Interviewer: The starting design is a 69-residue minibinder against a YbgC/FadM family acyl-CoA thioesterase from Bacteroidota.

The binder reads: GLEIVVERERDDDGNFKVTASLEDDGDIKLTAELFRDPDGNRTLSEKASDIDYADPFLRALIRIVFALS

The target reads: MFVHETKVKVRYAETDQMGIVHHANYALYYEIARTECFEASSGITYESMEADGVMLPLLELQCKYLKPAFYNQVLTVKCLVKELPTVRLNVEYEIYNEEEQLINIGKTTLVFVDKSTRKPCQPPAIFMDGIKQYFTA

A model of the two together, with the target as the first chain:
């Protein structure tokens, strides 16, 4: 499997008046981590894929909230790709606070979509060539 | 037309669930569900049934389910 870690500093705009991260902003932390994960594994970006006519919209999201996060904390967002993608890409996330406590667990299902047909398609060859080396048996 | 349908329920075991659905003429396009167990652990699940709704409406439904929890 492929694993990547991203550090994210909680911004004031991401918190409520008590300094606690709004629940919706964890999806942003997943997106930041997943973007770095693609670049680290395959050198691909959302921009380069879209320029080549492939979109990667988010189809499903699961987020489990275990502990709060606060303004100005630095979170470690662990991005895990446990299976080779097909038309669907499954990504899991673990978020740790500065005390190394697990505060949040996420799962996303993304779908590779051909921009011109607007139908599901196979992942770009560059993406598969980069990531498949982490799944050799 | 588009409408949002919200349902709240509590079961006999103390679990709490809020479901919000985006519907277009009765066809569900996007659902969000907040589940809270008796220990206070919360799980948000969202699913788009149509690619056209996949990204733009997820965050709006998240906010609705948490506002009602």
């Amino acid at each position: 499997m492929f694993v990547h870690e991203t550090k994210v500093k909680v911004r004031y705009a991401e918190t409520d008046q008590m300094g606690i991260v709004h629940h919706a902003n964890y999806a942003l932390y997943y997106e930041i981590a997943r973007t770095e994960c693609f670049e680290a594994s395959s050198g691909i970006t959302y921009e380069s894929m879209e320029a080549d006519g492939v979109m990667l919209p988010l189809l499903e999201l699961q987020c489990k909230y275990l502990k709060p996060a606060f303004y100005n904390q630095v979170l470690t967002v662990k991005c895990l790709v446990k299976e080779l993608p097909t038309v669907r890409l499954n990504v899991e996330y673990e978020i740790y606070n500065e005390e190394e406590q697990l505060i949040n667990i996420g799962k996303t299902t993304l779908v590779f979509v051909d921009k011109s047909t607007r139908k599901p398609c196979q992942p770009p060859a560059i993406f598969m060539d980069g990531i498949k080396q982490y799944f050799t048996a | 037309g588009l409408e949002i349908v919200v349902e709240r329920e509590r079961d006999d075991d103390g679990n709490f669930k809020v479901t919000a659905s985006l519907e277009d003429d009765g066809d569900i396009k996007l659902t969000a569900e907040l589940f809270r167990d008796p220990d206070g652990n919360r799980t948000l699940s969202e699913k788009a049934s149509d690619i056209d709704y996949a990204d733009p409406f997820l965050r709006a439904l998240i906010r609705i389910v948490f506002a009602l929890s």

How do they fit together?

Designer: The binder's fourth strand and the following loop pair, backbone to backbone, with target L59, L61, C63 and Y65. Its helix rests against target H23, A24, L58 and Y65, while binder D52 forms a salt bridge with target R118. All structures and outcomes here are computed, not measured. Each step is compared with the baseline, the best design so far.

Interviewer: What about L to W at position 44 with K to N at position 47, on that strand?

Designer: The pair is predicted to diminish binding sharply and is dropped. L44 lies against target C63 and Y65, and K47 against target E60, but the variant cannot be placed reliably. Tryptophan may be too bulky, though either change could be responsible.

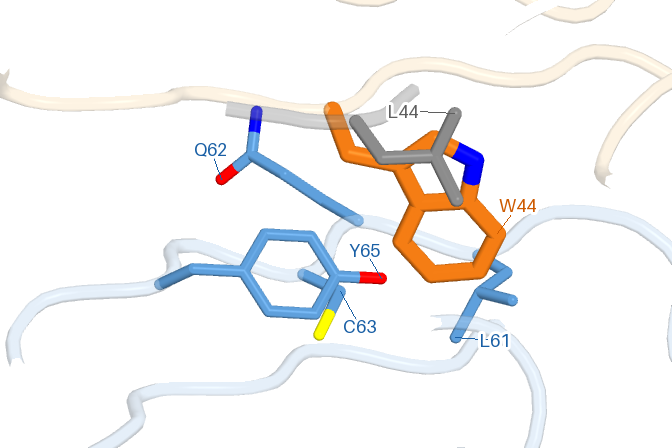
L to W at position 44, overlaid on the earlier pose, with the old side chain gray, the new orange, and target L61, Q62, C63 and Y65 blue. Throughout, dashed lines are the polar contacts of just the one model drawn; some don't hold up in repeat predictions, and the text doesn't count them.

Interviewer: And F to Q at position 66, in the helix?

Designer: That is predicted to diminish binding, so F66 stays. Its ring touches target H23 and Y65, whereas glutamine leaves the docking uncertain. A polar amide probably suits those rings less well.

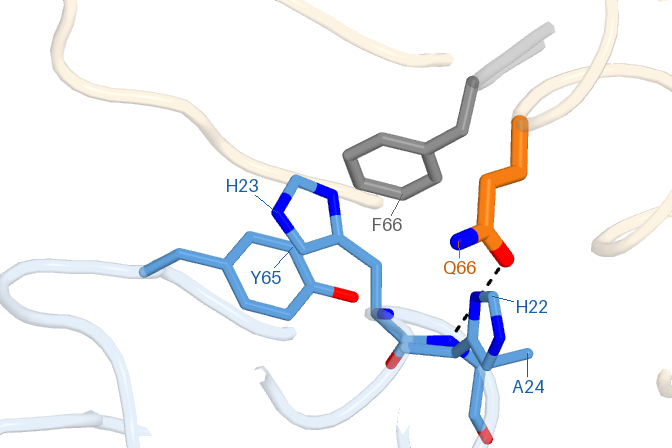
F to Q at position 66, near target H23 and Y65.

Interviewer: What follows P to A at position 38 with R to L at position 42?

Designer: A predicted boost to binding, and both enter the baseline. Loop position 38 makes no lasting contact either way. On the strand, L42 gives up arginine's hydrogen bond to target H23 but nestles against both H23 and Y65. That nonpolar packing may help, though neither change is isolated.

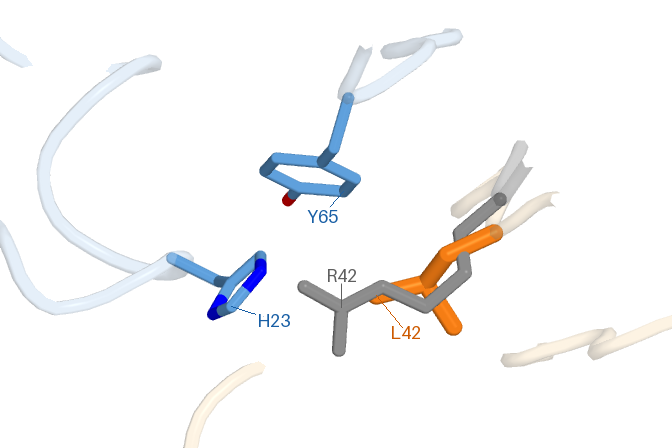
R to L at position 42, beside target H23 and Y65.

Interviewer: How does F to S at position 66 fare?

Designer: Binding is predicted to diminish, and the baseline stands. Serine only grazes target H22 and H23, and seems too short to replace the ring against Y65.

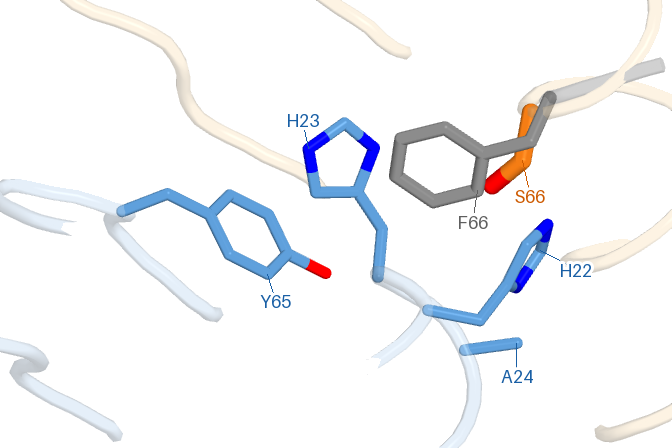
F to S at position 66, near target H22, H23 and Y65.

Interviewer: And L to Q at position 44 with E to R at position 46?

Designer: They are predicted to diminish binding greatly, so neither stays. The original residues pair with the backbone of target C63 and L61, and L44 touches target Y65. No dependable arrangement emerges afterward, perhaps because glutamine and arginine suit this rather nonpolar edge poorly.

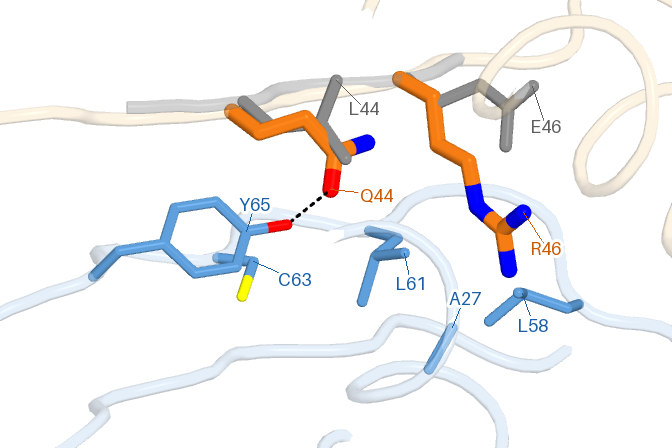
L to Q at position 44 and E to R at position 46, near target L61, C63 and Y65.

Interviewer: What of L to M at position 44 with R to Q at position 63?

Designer: Predicted binding is about level, so the baseline holds. Methionine, also hydrophobic, preserves the backbone pairing and the contact with target Y65, and reaches target L61. In the helix, Q63 merely brushes target A24, where arginine rests more fully.

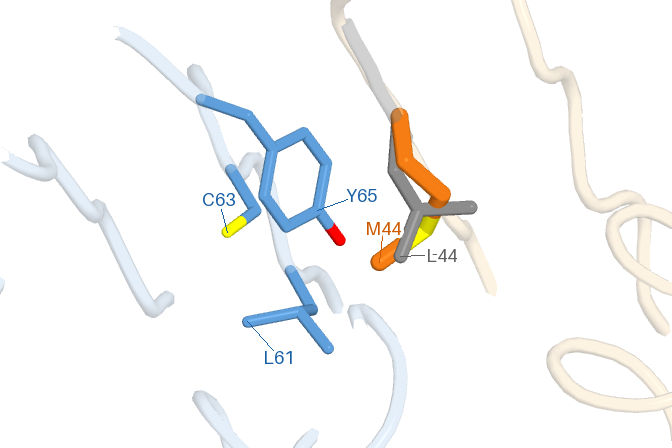
L to M at position 44, beside target L61, C63 and Y65.

Interviewer: And F to G at position 66?

Designer: Glycine is predicted to diminish binding and is set aside. With no side chain, it loses target Y65 and scarcely meets H22 and H23. It may also loosen the helix.

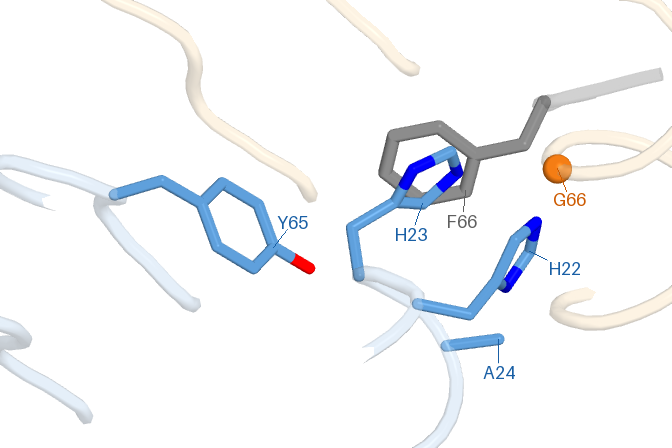
F to G at position 66, near target H22, H23 and Y65.

Interviewer: How about R to P at position 63 with F to I at position 66?

Designer: Little difference in binding is predicted, and neither is adopted. Proline loses the contact with target A24, while isoleucine sits against target H23 and A24 in place of H23 and Y65. This suggests that a sizeable hydrophobic side chain can stand in for the ring.

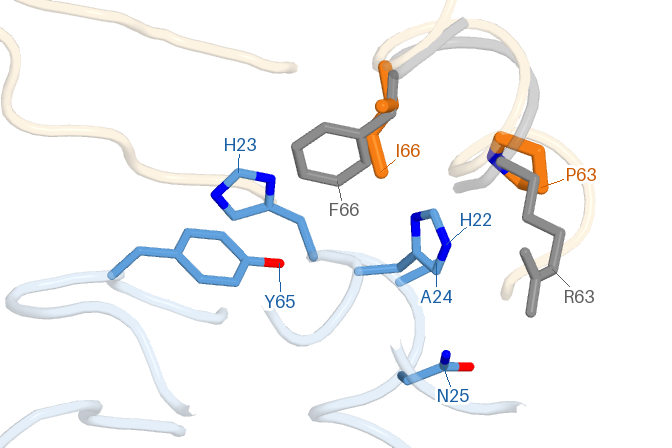
R to P at position 63 and F to I at position 66, near target H23, A24 and Y65.

Interviewer: And D to L at position 52 with F to M at position 66?

Designer: Together they are predicted to diminish binding steeply, and both are discarded. The model cannot settle on a placement. Leucine cannot form the loop's salt bridge to target R118, which may matter, but removing the ring from target H23 and Y65 could contribute too.

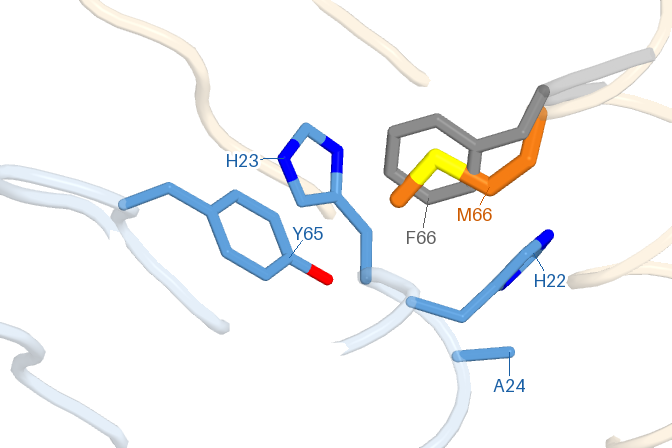
F to M at position 66, near target H23 and Y65.

Interviewer: What comes of L to I at position 42 with E to R at position 46?

Designer: Predicted binding is greatly diminished, leaving the baseline as it is. These positions pair with target Y65 and L61, but the variant has no trustworthy docking. R46 recurring in a large loss casts suspicion on it, without clearing isoleucine.

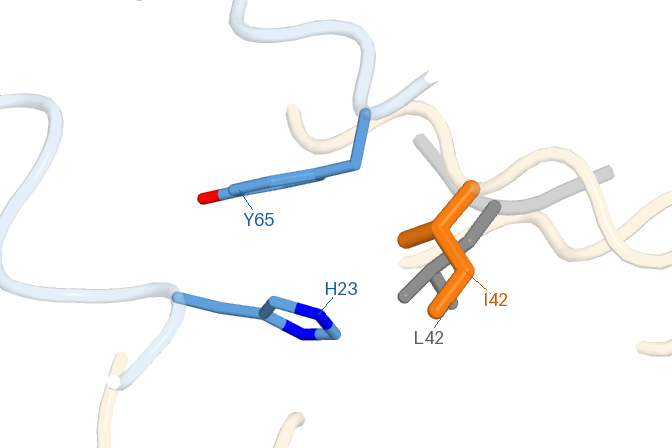
L to I at position 42, beside target H23 and Y65.

Interviewer: And E to L at position 46?

Designer: It is predicted to boost binding strongly and joins the baseline. The backbone bond to target L61 persists, and binder L42 slips off target H23, so the contacts don't explain the gain. Plausibly, leucine is easier to bury than a charge near target L58 and L61.

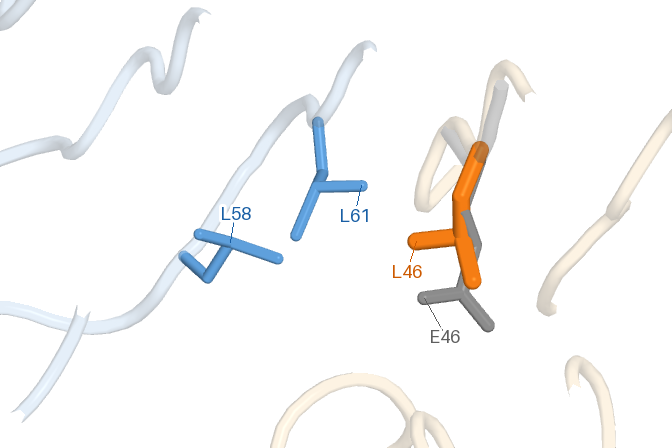
E to L at position 46, near target L58 and L61.

Interviewer: What about L to R at position 42 with D to N at position 55?

Designer: Binding is predicted to stay much the same, so neither carries forward. Arginine regains its hydrogen bond to target H23 in place of leucine's packing on Y65, so either seems acceptable. Loop position 55 loses only a faint touch on target P57 and L58.

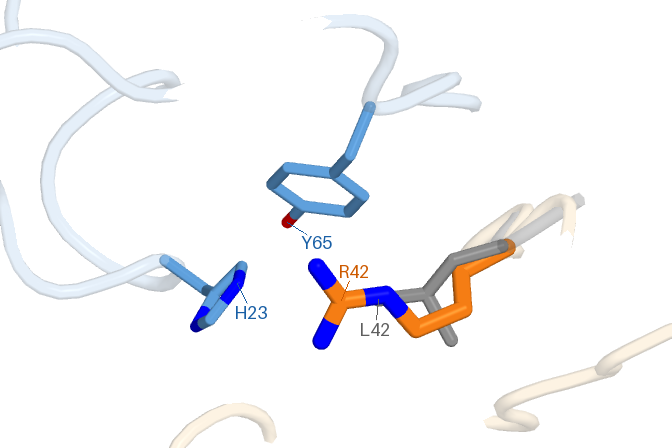
L to R at position 42, beside target H23 and Y65.

Interviewer: And D to N at position 50, in the loop?

Designer: This is predicted to diminish binding sharply, so D50 remains. Neither residue steadily touches the target, though binder A54 loses contact with target L58. The charge might help shape the loop, but the cause is unclear.

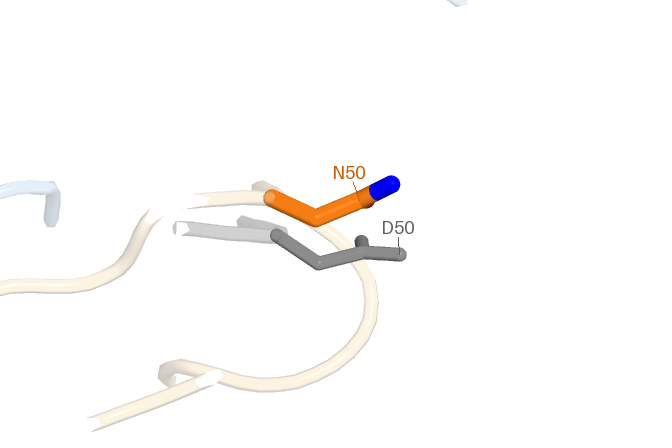
D to N at position 50, with no target residue near enough to draw.

Interviewer: What does Y to I at position 53 do?

Designer: It is predicted to diminish binding greatly and is left out. Neither side chain holds a target contact, yet binder T43 and A54 come away from target K64 and L58, respectively. The effect may be indirect, through loop shape.

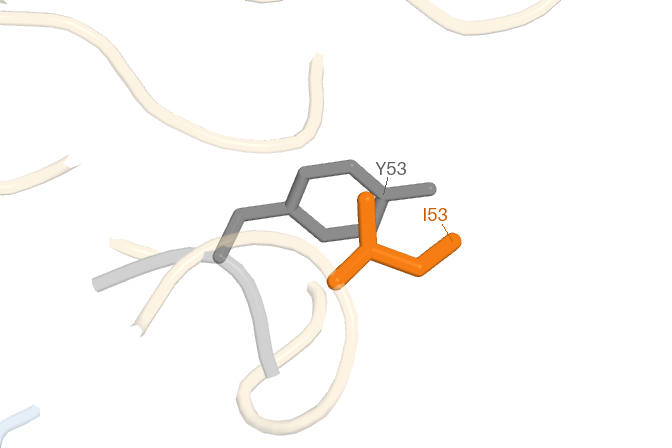
Y to I at position 53, with no target residue close enough to show.

Interviewer: And S to A at position 49 with L to M at position 58?

Designer: Predicted binding diminishes, and the baseline is retained. Loop position 49 has no persistent contact before or after. In the helix, binder L58 rests on target L58, while methionine only skims target A27, L58 and L61. A looser fit is possible, though the changes aren't separated.

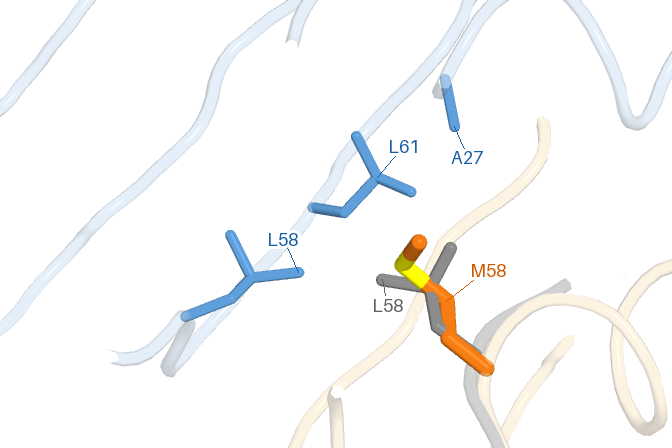
L to M at position 58, near target A27, L58 and L61.

Interviewer: How about L to K at position 46 with D to Y at position 52?

Designer: The combination is predicted to diminish binding severely and is rejected. Lysine keeps the pairing with target L61 and adds hydrogen bonds to the backbone of target L58 and L59. Tyrosine touches target R118 without the salt bridge. Burying a charge, losing that bridge, or both may outweigh the added contacts.

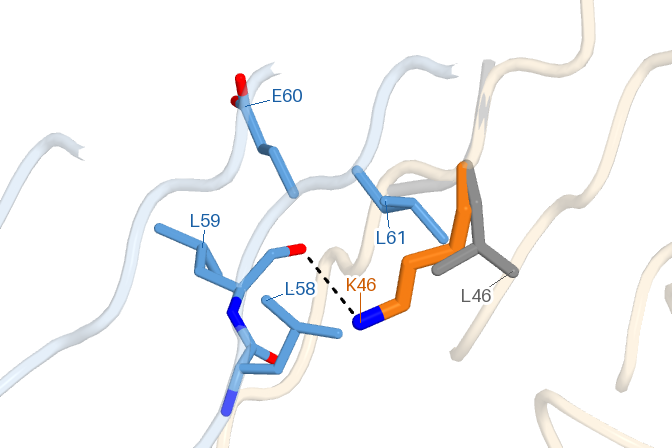
L to K at position 46, near target L58, L59 and L61.

Interviewer: And N to I at position 41 with A to R at position 54?

Designer: These are predicted to boost binding, and both are kept. Unlike asparagine, I41 on the strand lies steadily against target K64 and L66, probably matching their nonpolar carbons. In the loop, R54 gives up alanine's contact with target L58. The pose also shifts, bringing binder L46 against target L61 and binder D50 against target P57, so neither change earns sole credit.

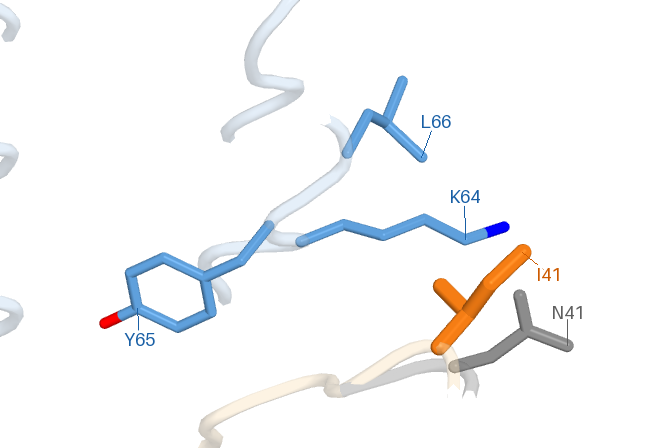
N to I at position 41, beside target K64, Y65 and L66.

Interviewer: Which design comes out best overall?

Designer: The one carrying A38, I41, L42, L46 and R54, predicted to bind far better than the start, with a confidently modelled interface: GLEIVVERERDDDGNFKVTASLEDDGDIKLTAELFRDADGILTLSLKASDIDYRDPFLRALIRIVFALS

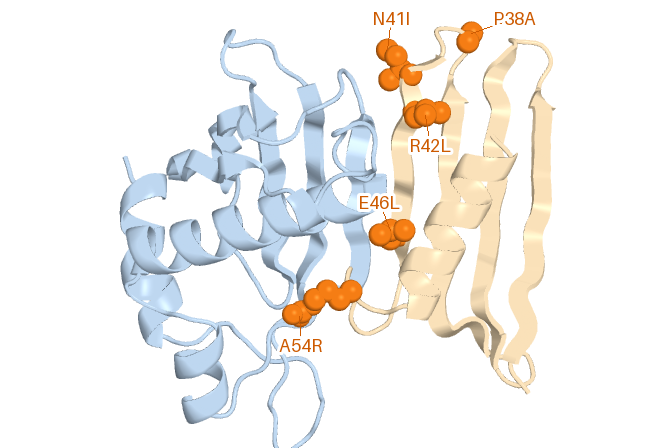
The final complex, with the target pale blue, the binder pale orange and side chains that differ from the start as orange spheres.

Interviewer: What does this target want from a binder?

Designer: The predictions favor backbone pairing from binder positions 42, 44, 46 and 48 to target Y65, C63, L61 and L59, extended by I51 to target L58. They favor mostly nonpolar side chains along that strand: isoleucine at 41, leucine or methionine at 44 and, most clearly, leucine at 46. Position 42 appears to accept leucine or arginine.

In the helix, they favor a substantial hydrophobic residue at 66 against target H23, with I62 on target A24 and R59 hydrogen-bonded to target N25. In the loop, they favor keeping D50 and Y53, which in the final pose meet target P57 and target A27 and L28, respectively.

They argue against small or polar residues at 66. Less certainly, because the changes come in pairs, they also discourage a positive charge at 46, tryptophan or glutamine at 44, and replacing binder D52 or L58.